# Nanobody design against a Chloroflexota GATA-type domain-containing protein

Target, a GATA-type domain-containing protein from a Chloroflexota bacterium: MAFDRPSHVCPVCGYPDLRQPPWRGDSGSFEICSSCGTHFGYEDAAGGDVLARPARYLVLREKWKAAGYPWFSPSRRPPSGWDPIRQLRRITERNRSDED

Starting nanobody binder, numbered sequentially along the chain: EVQLAESGGGLVEPGGSLRLSCAASGRTFSDLSIGWGRQAPGKQRELVATIYYNGRINYVDSVKGRFTISRDNAKNTVYLQMNSLKPEDTAVYYCNAAWDDDDGYASNSWGQGTQVTVSS

Folding the sequences together gives this model.
């Protein structure tokens, strides 16, 4: 189970435990992030414009934040002590002590 | 494990309609997010409509206003009503289900597909 389990960070919300990278070349994973609910290969496809993906992740992130950082999955519970703001800082800040 | 059974494909003239059905089993249906992808020969498969477990619905722009996705929890079935069909809608249509499995992995799987052909 844990042996050889890949782990990839969600580019929208910082959730650390995606099963697949969001994309392999032009192929999206179709994975839905358990935390923010982003549907990779679909909501981030940007009409096939790979250069537009980072901007799409920012739009999706702001939508998730505005909704109050909801946990998406109906069946996987949040990790113990889950803090979506700390989770998000993983991908928006380089240093955890730089907290402003 | 989720099992998916698609039906409702066929040959139709431009402007016509079809309704696809996807019956899902193997996990609690209300926990599934279910959608439809399509793949024309030589092209990448694309999701075109999804209804998420929480009721959120999303369409790609090329099908908005023509396709309607719906779910019937009593029948464990998701439908895609396709109206005003165009030749460019010709593809194999696949049902896709997404869920989190018991080992904490996000998973999705595809059905076997149903052919939709729009031809004058």
């Amino acid at each position: 189970m844990a042996f050889d389990r890949p782990s990839h960070v969600c580019p929208v919300c910082g959730y650390p435990d995606l099963r697949q990278p969001p994309w392999r070349g032009d192929s999206g994973s179709f994975e839905i992030c358990s935390s923010c609910g982003t549907h990779f290969g679909y909501e981030d496809a940007a009409g096939g414009d790979v250069l537009a993906r980072p901007a799409r992740y920012l739009v999706l992130r702001e939508k998730w934040k505005a909704a109050g950082y909801p946990w998406f999955s109906p069946s996987r519970r949040p990790p113990s002590g889950w803090d979506p703001i700390r989770q998000l800082r993983r991908i928006t800040e380089r240093n955890r002590s730089d907290e402003d | 494990e989720v099992q998916l059974a698609e039906s409702g494909g066929g040959l139709v003239e431009p402007g016509g309609s079809l309704r696809l059905s996807c019956a899902a089993s193997g996990r609690t249906f209300s926990d599934l997010s279910i959608g439809w992808g399509r793949q024309a020969p030589g092209k990448q498969r694309e999701l075109v409509a999804t209804i998420y477990y929480n009721g959120r619905i999303n369409y790609v722009d090329s099908v908005k206003g023509r396709f309607t996705i719906s779910r019937d929890n009593a029948k464990n079935t998701v439908y895609l009503q396709m109206n005003s069909l165009k030749p460019e809608d010709t593809a194999v249509y696949y049902c896709n289900a997404a869920w989190d499995d018991d080992d904490g992995y996000a998973s999705n799987s595809w059905g076997q597909g149903t052919q939709v052909t729009v031809s004058s």

All structures here are computer models, and every binding outcome is predicted from them rather than measured.

## Trial 1: D31N, Y53D, N58R, A106L

The starting design is the first template, the running best on which edits are made. Its D31 and Y53 rest on target P74, and Y53 also hydrogen-bonds to the F72 backbone. Binder N58 bonds to target Y42 and E43, and A106 touches target E31.

The variant underperforms the template in silico by a wide margin and is dropped. It has no reliable modelled pose, so the four edits cannot be separated, though losing the Y53 ring is a plausible cost.

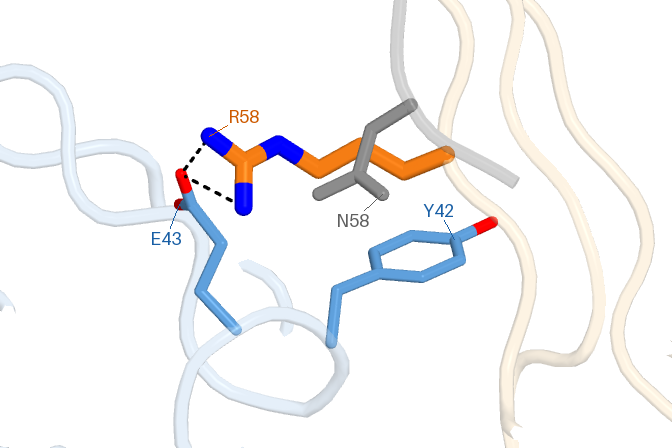
N58R beside target Y42 and E43, with the old side chain gray, the new one orange and target residues blue. These views use one predicted model apiece and draw its polar contacts as dashes; the discussion ignores those that don't recur across predictions.

## Trial 2: Y52M, Y53I, A98V, D101W

In CDR2, Y52 lies against target I32 and hydrogen-bonds to H39, while Y53 covers target F72 and P74. In CDR3, A98 touches target I32 and D101 forms a salt bridge with target R19.

In silico, this set underperforms badly, and the template stays. Its placement is uncertain. Methionine and isoleucine keep the hydrophobic character of the tyrosines but probably cannot replace their rings and hydroxyls.

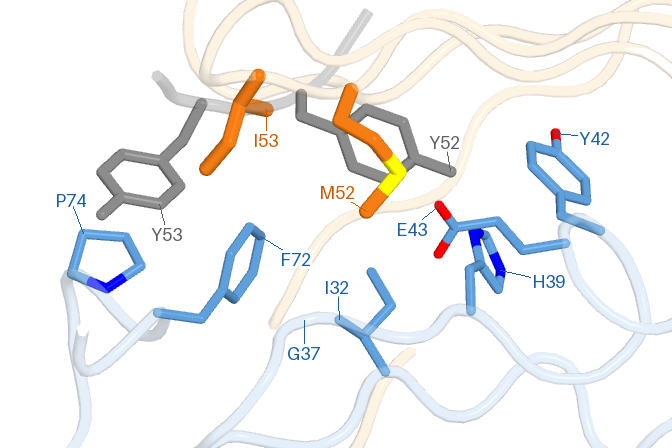
Y52M and Y53I with target I32, H39, F72 and P74.

## Trial 3: S33T, Y52F, Y59N, A98R

Binder S33 grazes target I32 and F72, and Y59 grazes target Y42. Binder Y52 and A98 both sit against target I32.

The result underperforms heavily in silico and is set aside. With no dependable pose, the cause is open, but arginine is a long, charged substitute for an alanine facing a hydrophobic side chain.

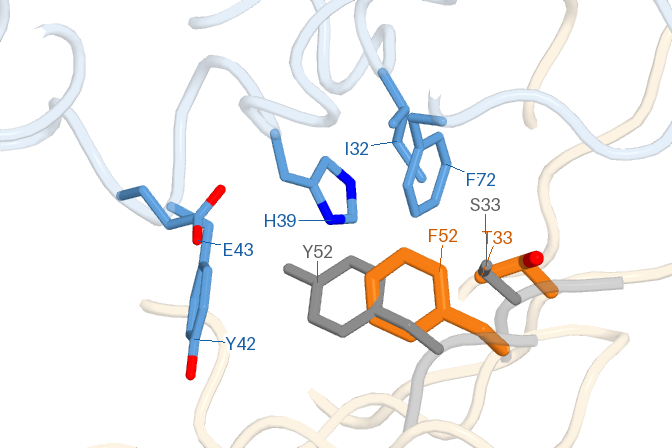
Y52F and S33T with target I32, H39 and F72.

## Trial 4: Y52M, A98W

Both binder positions contact target I32, and Y52 adds its hydrogen bond to target H39.

This pair also underperforms the template by far in silico and is discarded. The model settles on no clear arrangement. Tryptophan may crowd I32, and methionine is poorly suited to bonding with H39.

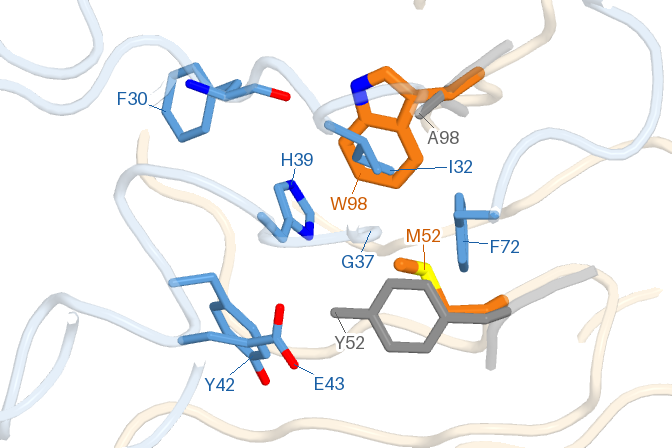
Y52M and A98W around target F30, I32 and H39.

## Trial 5: T50Y, N54L, R56L, N108T

Binder T50 lies against target Y42 and bonds to it through its backbone, while N54 brushes target F72. R56 pairs with target E43 and bonds to the G37 backbone. N108 bonds to the backbone of target S29 and F30.

The edits underperform severely in silico, leaving the template unchanged. No pose is trustworthy. Leucine cannot reproduce the polar contacts of R56, and threonine may be too short to replace N108.

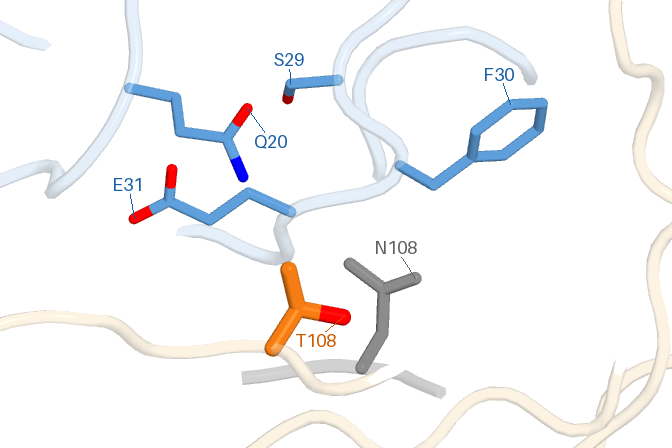
N108T near target S29, F30 and E31.

## Trial 6: T50S, Y105F

T50 rests on target Y42, and Y105 lies against target R5 and R19. The edits remove a methyl group and a hydroxyl, respectively.

The variant underperforms in silico, though less drastically than those before it, and is not kept. Its pose is unresolved. The threonine methyl may help hold Y42, but the tyrosine hydroxyl could matter as well.

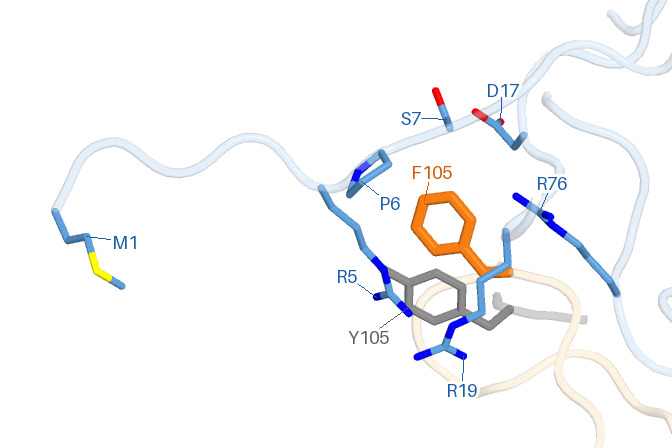
Y105F near target R5, P6 and R19.

## Trial 7: Y52P, N58I, D100R, Y105L

Binder Y52 bonds to target H39, N58 to target Y42 and E43, and D100 to target S34 and S73. D100 and Y105 also touch target arginines, R76 for the former and R5 and R19 for the latter.

In silico the combination falls far short, underperforming the template, which stands. No firm pose emerges. Proline may distort CDR2, and R100 would bring positive charge close to target R76.

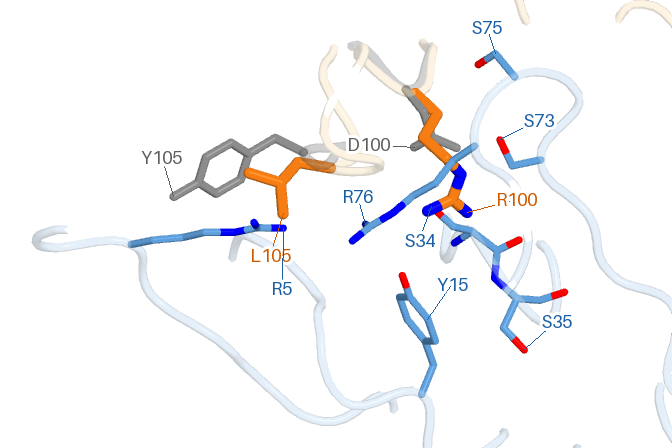
D100R and Y105L laid onto the template's pose, with target R5, S34, S73 and R76.

## Trial 8: Y52F, Y105G

Y52 hydrogen-bonds to target H39, and the Y105 ring rests against target R5 and R19.

The pair underperforms sharply in silico and is rejected. The binder cannot be placed with confidence. Phenylalanine keeps the ring at 52 without the hydroxyl, suggesting that this group matters, although glycine at 105 could also loosen CDR3.

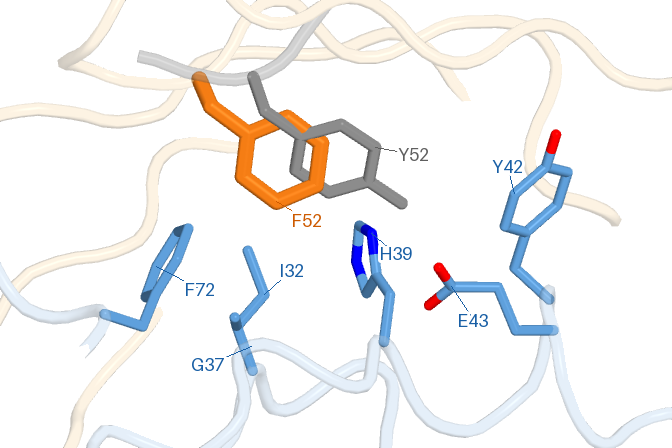
Y52F with target I32, H39 and F72.

## Trial 9: Y53F, D103E, G104L, N108D

Binder Y53 bonds to the target F72 backbone, and D103 lightly touches target R5. The G104 backbone bonds to target R76, and N108 to the backbone of target S29 and F30.

This variant underperforms in silico and is not carried forward. Its pose is doubtful. F53 and D108 both lack their predecessors' side-chain hydrogen-bond donors, which may leave target backbone carbonyls without partners.

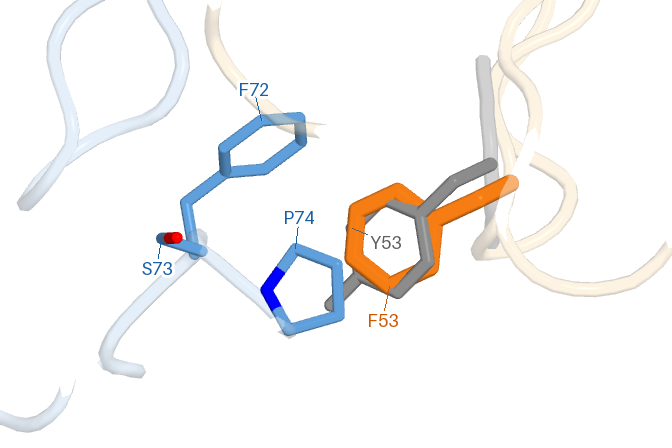
Y53F beside target F72, S73 and P74.

## Trial 10: Y53K, R56T, D100N, D101Y

Y53 lies on target F72 and P74, and D100 bonds to target S34 and S73. Binder R56 and D101 form salt bridges with target E43 and R19, respectively.

The design underperforms by a large margin in silico, so the template holds. No convincing complex is predicted. Removing an aromatic contact and two charge pairs together may be more than the interface tolerates.

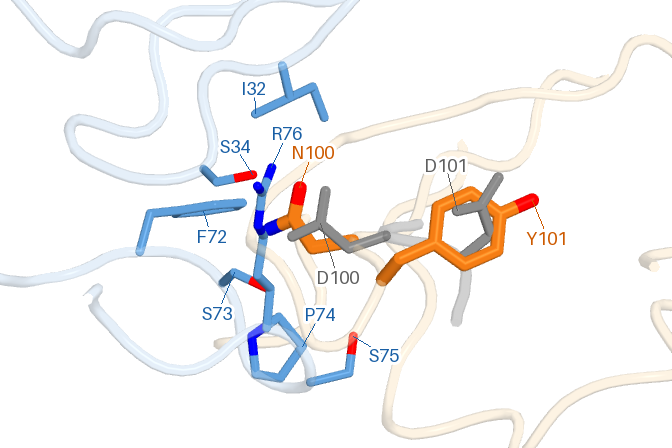
D100N and D101Y laid onto the template's pose, near target S34, S73 and R76.

## Trial 11: S33D, Y53G, D103N, Y105R

Binder S33 grazes target I32 and F72, and D103 grazes target R5. Y53 covers target F72 and P74, while Y105 contacts target R5 and R19.

Again the variant underperforms greatly in silico and is dropped. Its binding mode is unclear. Glycine leaves no side chain to cover P74, and R105 may be repelled by the target arginines.

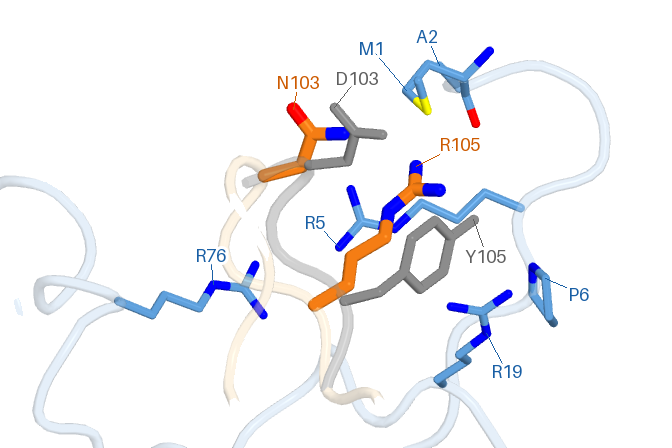
Y105R and D103N laid onto the template's pose, near target R5, R19 and R76.

## Trial 12: T50R, D100S, D103Y, G104R

T50 contacts target Y42, and D100 bonds to target S34 and S73. D103 skims target R5, and the G104 backbone bonds to target R76.

These edits strongly underperform in silico, and none is retained. The pose remains undetermined. CDR3 loses two acids and gains an arginine, probably a poor match for this arginine-rich part of the target.

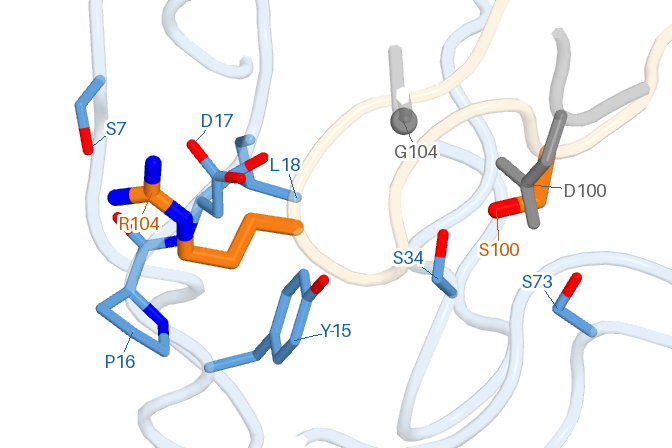
D100S and G104R laid onto the template's pose, with target Y15, D17, S34 and S73.

## Trial 13: D100H, A106Y

Binder D100 hydrogen-bonds to target S34 and S73 and touches R76. A106 contacts target E31.

The pair outperforms the template in silico by a wide margin and becomes the new template. H100 keeps both hydrogen bonds and the R76 contact, and now also presses against the two serines. Y106 reaches target I32, F72, S73 and P74. Nearby, binder D103 gains a backbone bond to target R5, and Y105 bonds to the target P6 backbone and touches L18. The rings probably fill space while preserving polar contacts, though neither edit can be credited alone.

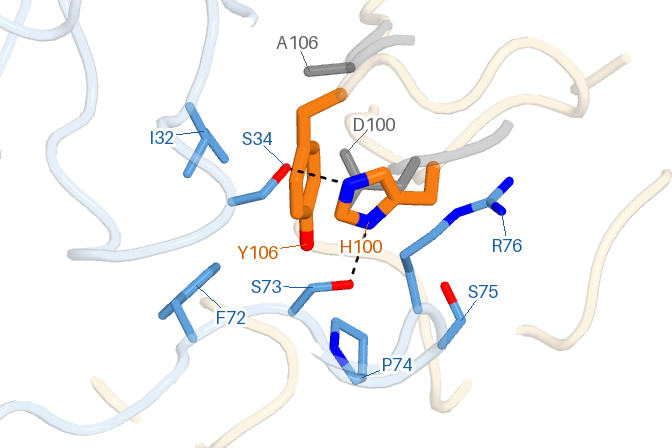
D100H and A106Y among target I32, S34, F72, S73, P74 and R76.

## Trial 14: Y52L, Y53F, H100I, N108Q

In the new template, Y52 bonds to target H39 and H100 to target S34 and S73. Y53 and N108 bond to the backbone of target F72 and F30, respectively.

In silico, the variant underperforms by a long way and is abandoned. It yields no credible pose. The edits at 52, 53 and 100 all remove hydrogen-bonding groups, a likelier cost than lengthening the amide at 108.

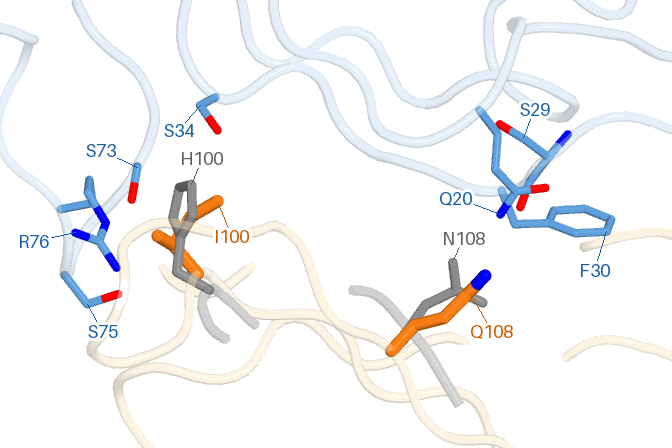
H100I and N108Q laid onto the template's pose, with target S29, F30, S34 and S73.

## Trial 15: T50S, N54M, A98L, D101E

Binder T50 rests on target Y42, and D101 pairs with target R19. N54 and A98 only brush target F72 and I32, respectively.

The set underperforms steeply in silico, and the template is unchanged. Without a secure pose, contacts cannot explain this. Still, both T50S variants have lost ground, as has every variant with a larger residue at 98.

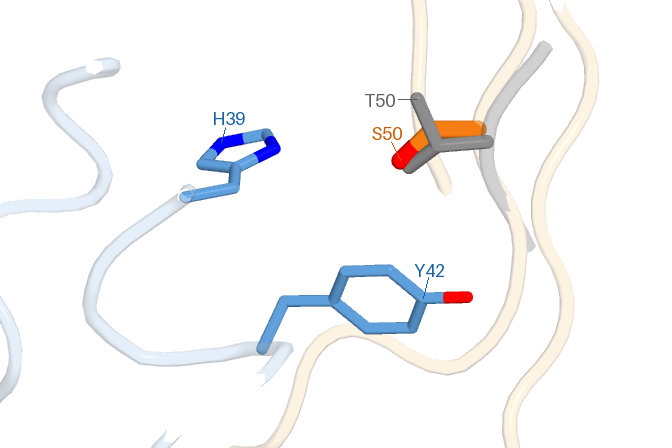
T50S beside target H39 and Y42.

## Trial 16: D31G, N58R, W99Y, N108Q

D31 now only skims target P74 and S75, and W99 has no stable target contact. N58 lies against target Y42 with a backbone bond to it, while N108 touches target F30 and bonds to its backbone.

This variant outperforms the template in silico and replaces it. R58 forms a salt bridge with target E43, bonds to the G37 backbone and lies along H39 and Y42. Q108 stays on target F30 and bonds to the S29 backbone. G31 and Y99 make little or no contact.

In the framework, R45, L47 and A49 gain contacts with target F30, G41 and Y42, respectively. Binder R56 loses its salt bridge, V60 leaves target Y42, and H100 stops pressing on target S34. R58 plausibly helps by taking over E43 while covering more surface. N58R and N108Q also appear in trials 1 and 14, so their effects seem to depend on the accompanying edits.

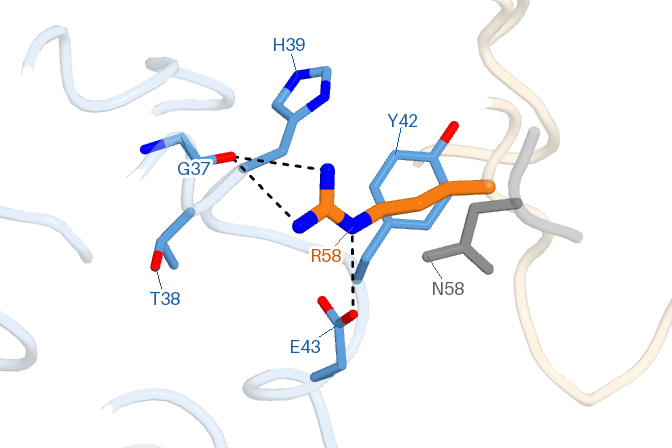
N58R with target G37, H39, Y42 and E43.

## Trial 17: Y52L, Y105F

Binder Y52 contacts target I32, H39 and F72 and still hydrogen-bonds to H39. Y105 has no persistent target contact in this template.

The pair underperforms markedly in silico and is discarded. No well-defined pose results. Since Y105 is largely unengaged, losing the Y52 ring and hydroxyl is the likelier cause.

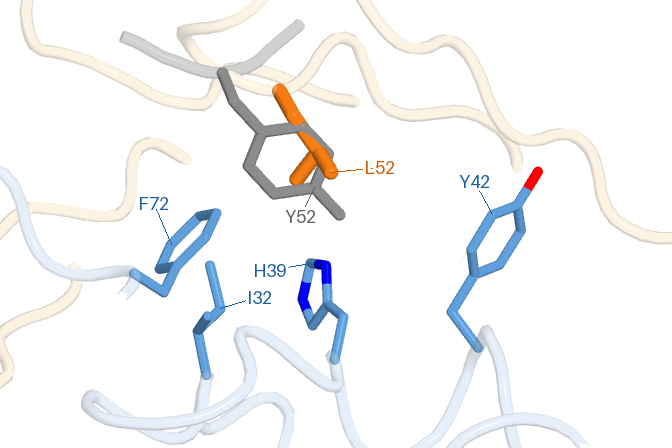
Y52L with target I32, H39, Y42 and F72.

## Trial 18: G31L, S33N, D101E, Y106D

Binder G31 and S33 graze target P74 and I32, respectively, and D101 no longer holds a steady contact. Y106 now sits against target R19, E31 and I32 and bonds to the F30 backbone.

The variant outperforms the template in silico, and all four edits are kept. L31 settles on target P74 and N33 on target I32, while the E101 backbone bonds to target R76. D106 touches target R19 and forms a salt bridge with R76, although it sits near the like-charged E31. Binder H100 trades its hydrogen bond to target S34 for one to the I32 backbone and lies against both residues. Closer CDR1 packing and the new charge pair may together outweigh the repulsion.

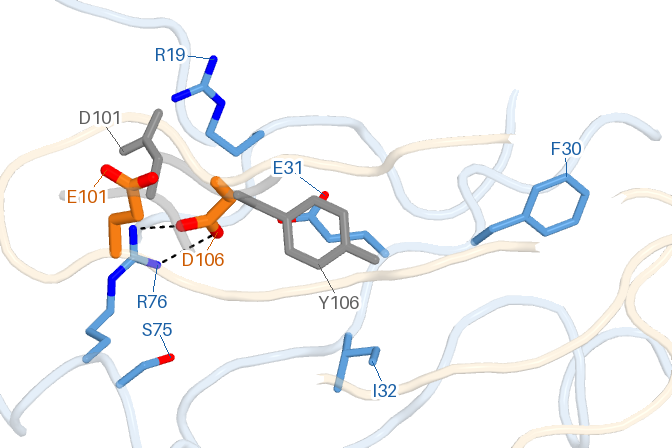
Y106D and D101E near target R19, E31, I32 and R76.

## The resulting design

The trial 18 design is the best overall, far outperforming the start in silico with a confidently predicted interface. It carries D31L, S33N, N58R, W99Y, D100H, D101E, A106D and N108Q.

Final sequence: EVQLAESGGGLVEPGGSLRLSCAASGRTFSLLNIGWGRQAPGKQRELVATIYYNGRIRYVDSVKGRFTISRDNAKNTVYLQMNSLKPEDTAVYYCNAAYHEDDGYDSQSWGQGTQVTVSS

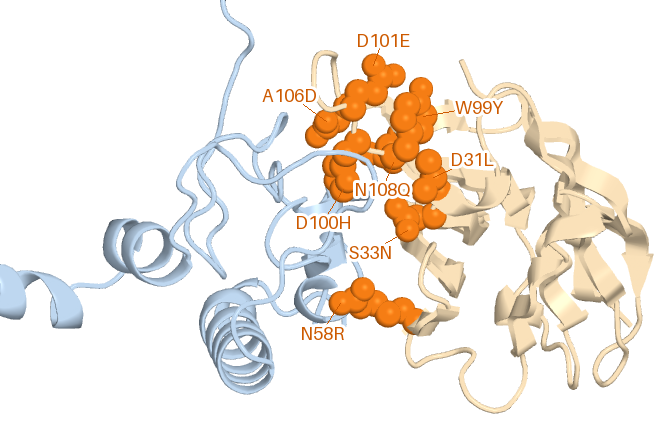
The whole final complex, with the target pale blue, the binder pale orange and side chains that differ from the start as orange spheres.

## What this target wants from a binder

The predictions favor tyrosines at binder 52 and 53, whose rings cover target I32, H39, F72 and P74 and whose hydroxyls can bond to H39 and the F72 backbone. Every variant replacing either underperforms, though always alongside other edits. The best model holds target Y42 with L47 and T50, pairs R58 with target E43, and surrounds target F30 with R45, L47, Q108 and W110.

In CDR3, the models favor a small residue at 98 beside target I32, and histidine at 100 for both packing and hydrogen bonding around target I32, S34 and S73. Position 106 accepts either a tyrosine that packs or an aspartate that pairs with target R76. In CDR1, L31 and N33 add contact with target P74 and I32.

The predictions argue against stripping hydrogen-bonding groups from 52, 53 or 100, changing T50, enlarging A98, or adding arginines to CDR3 opposite target R5, R19 and R76.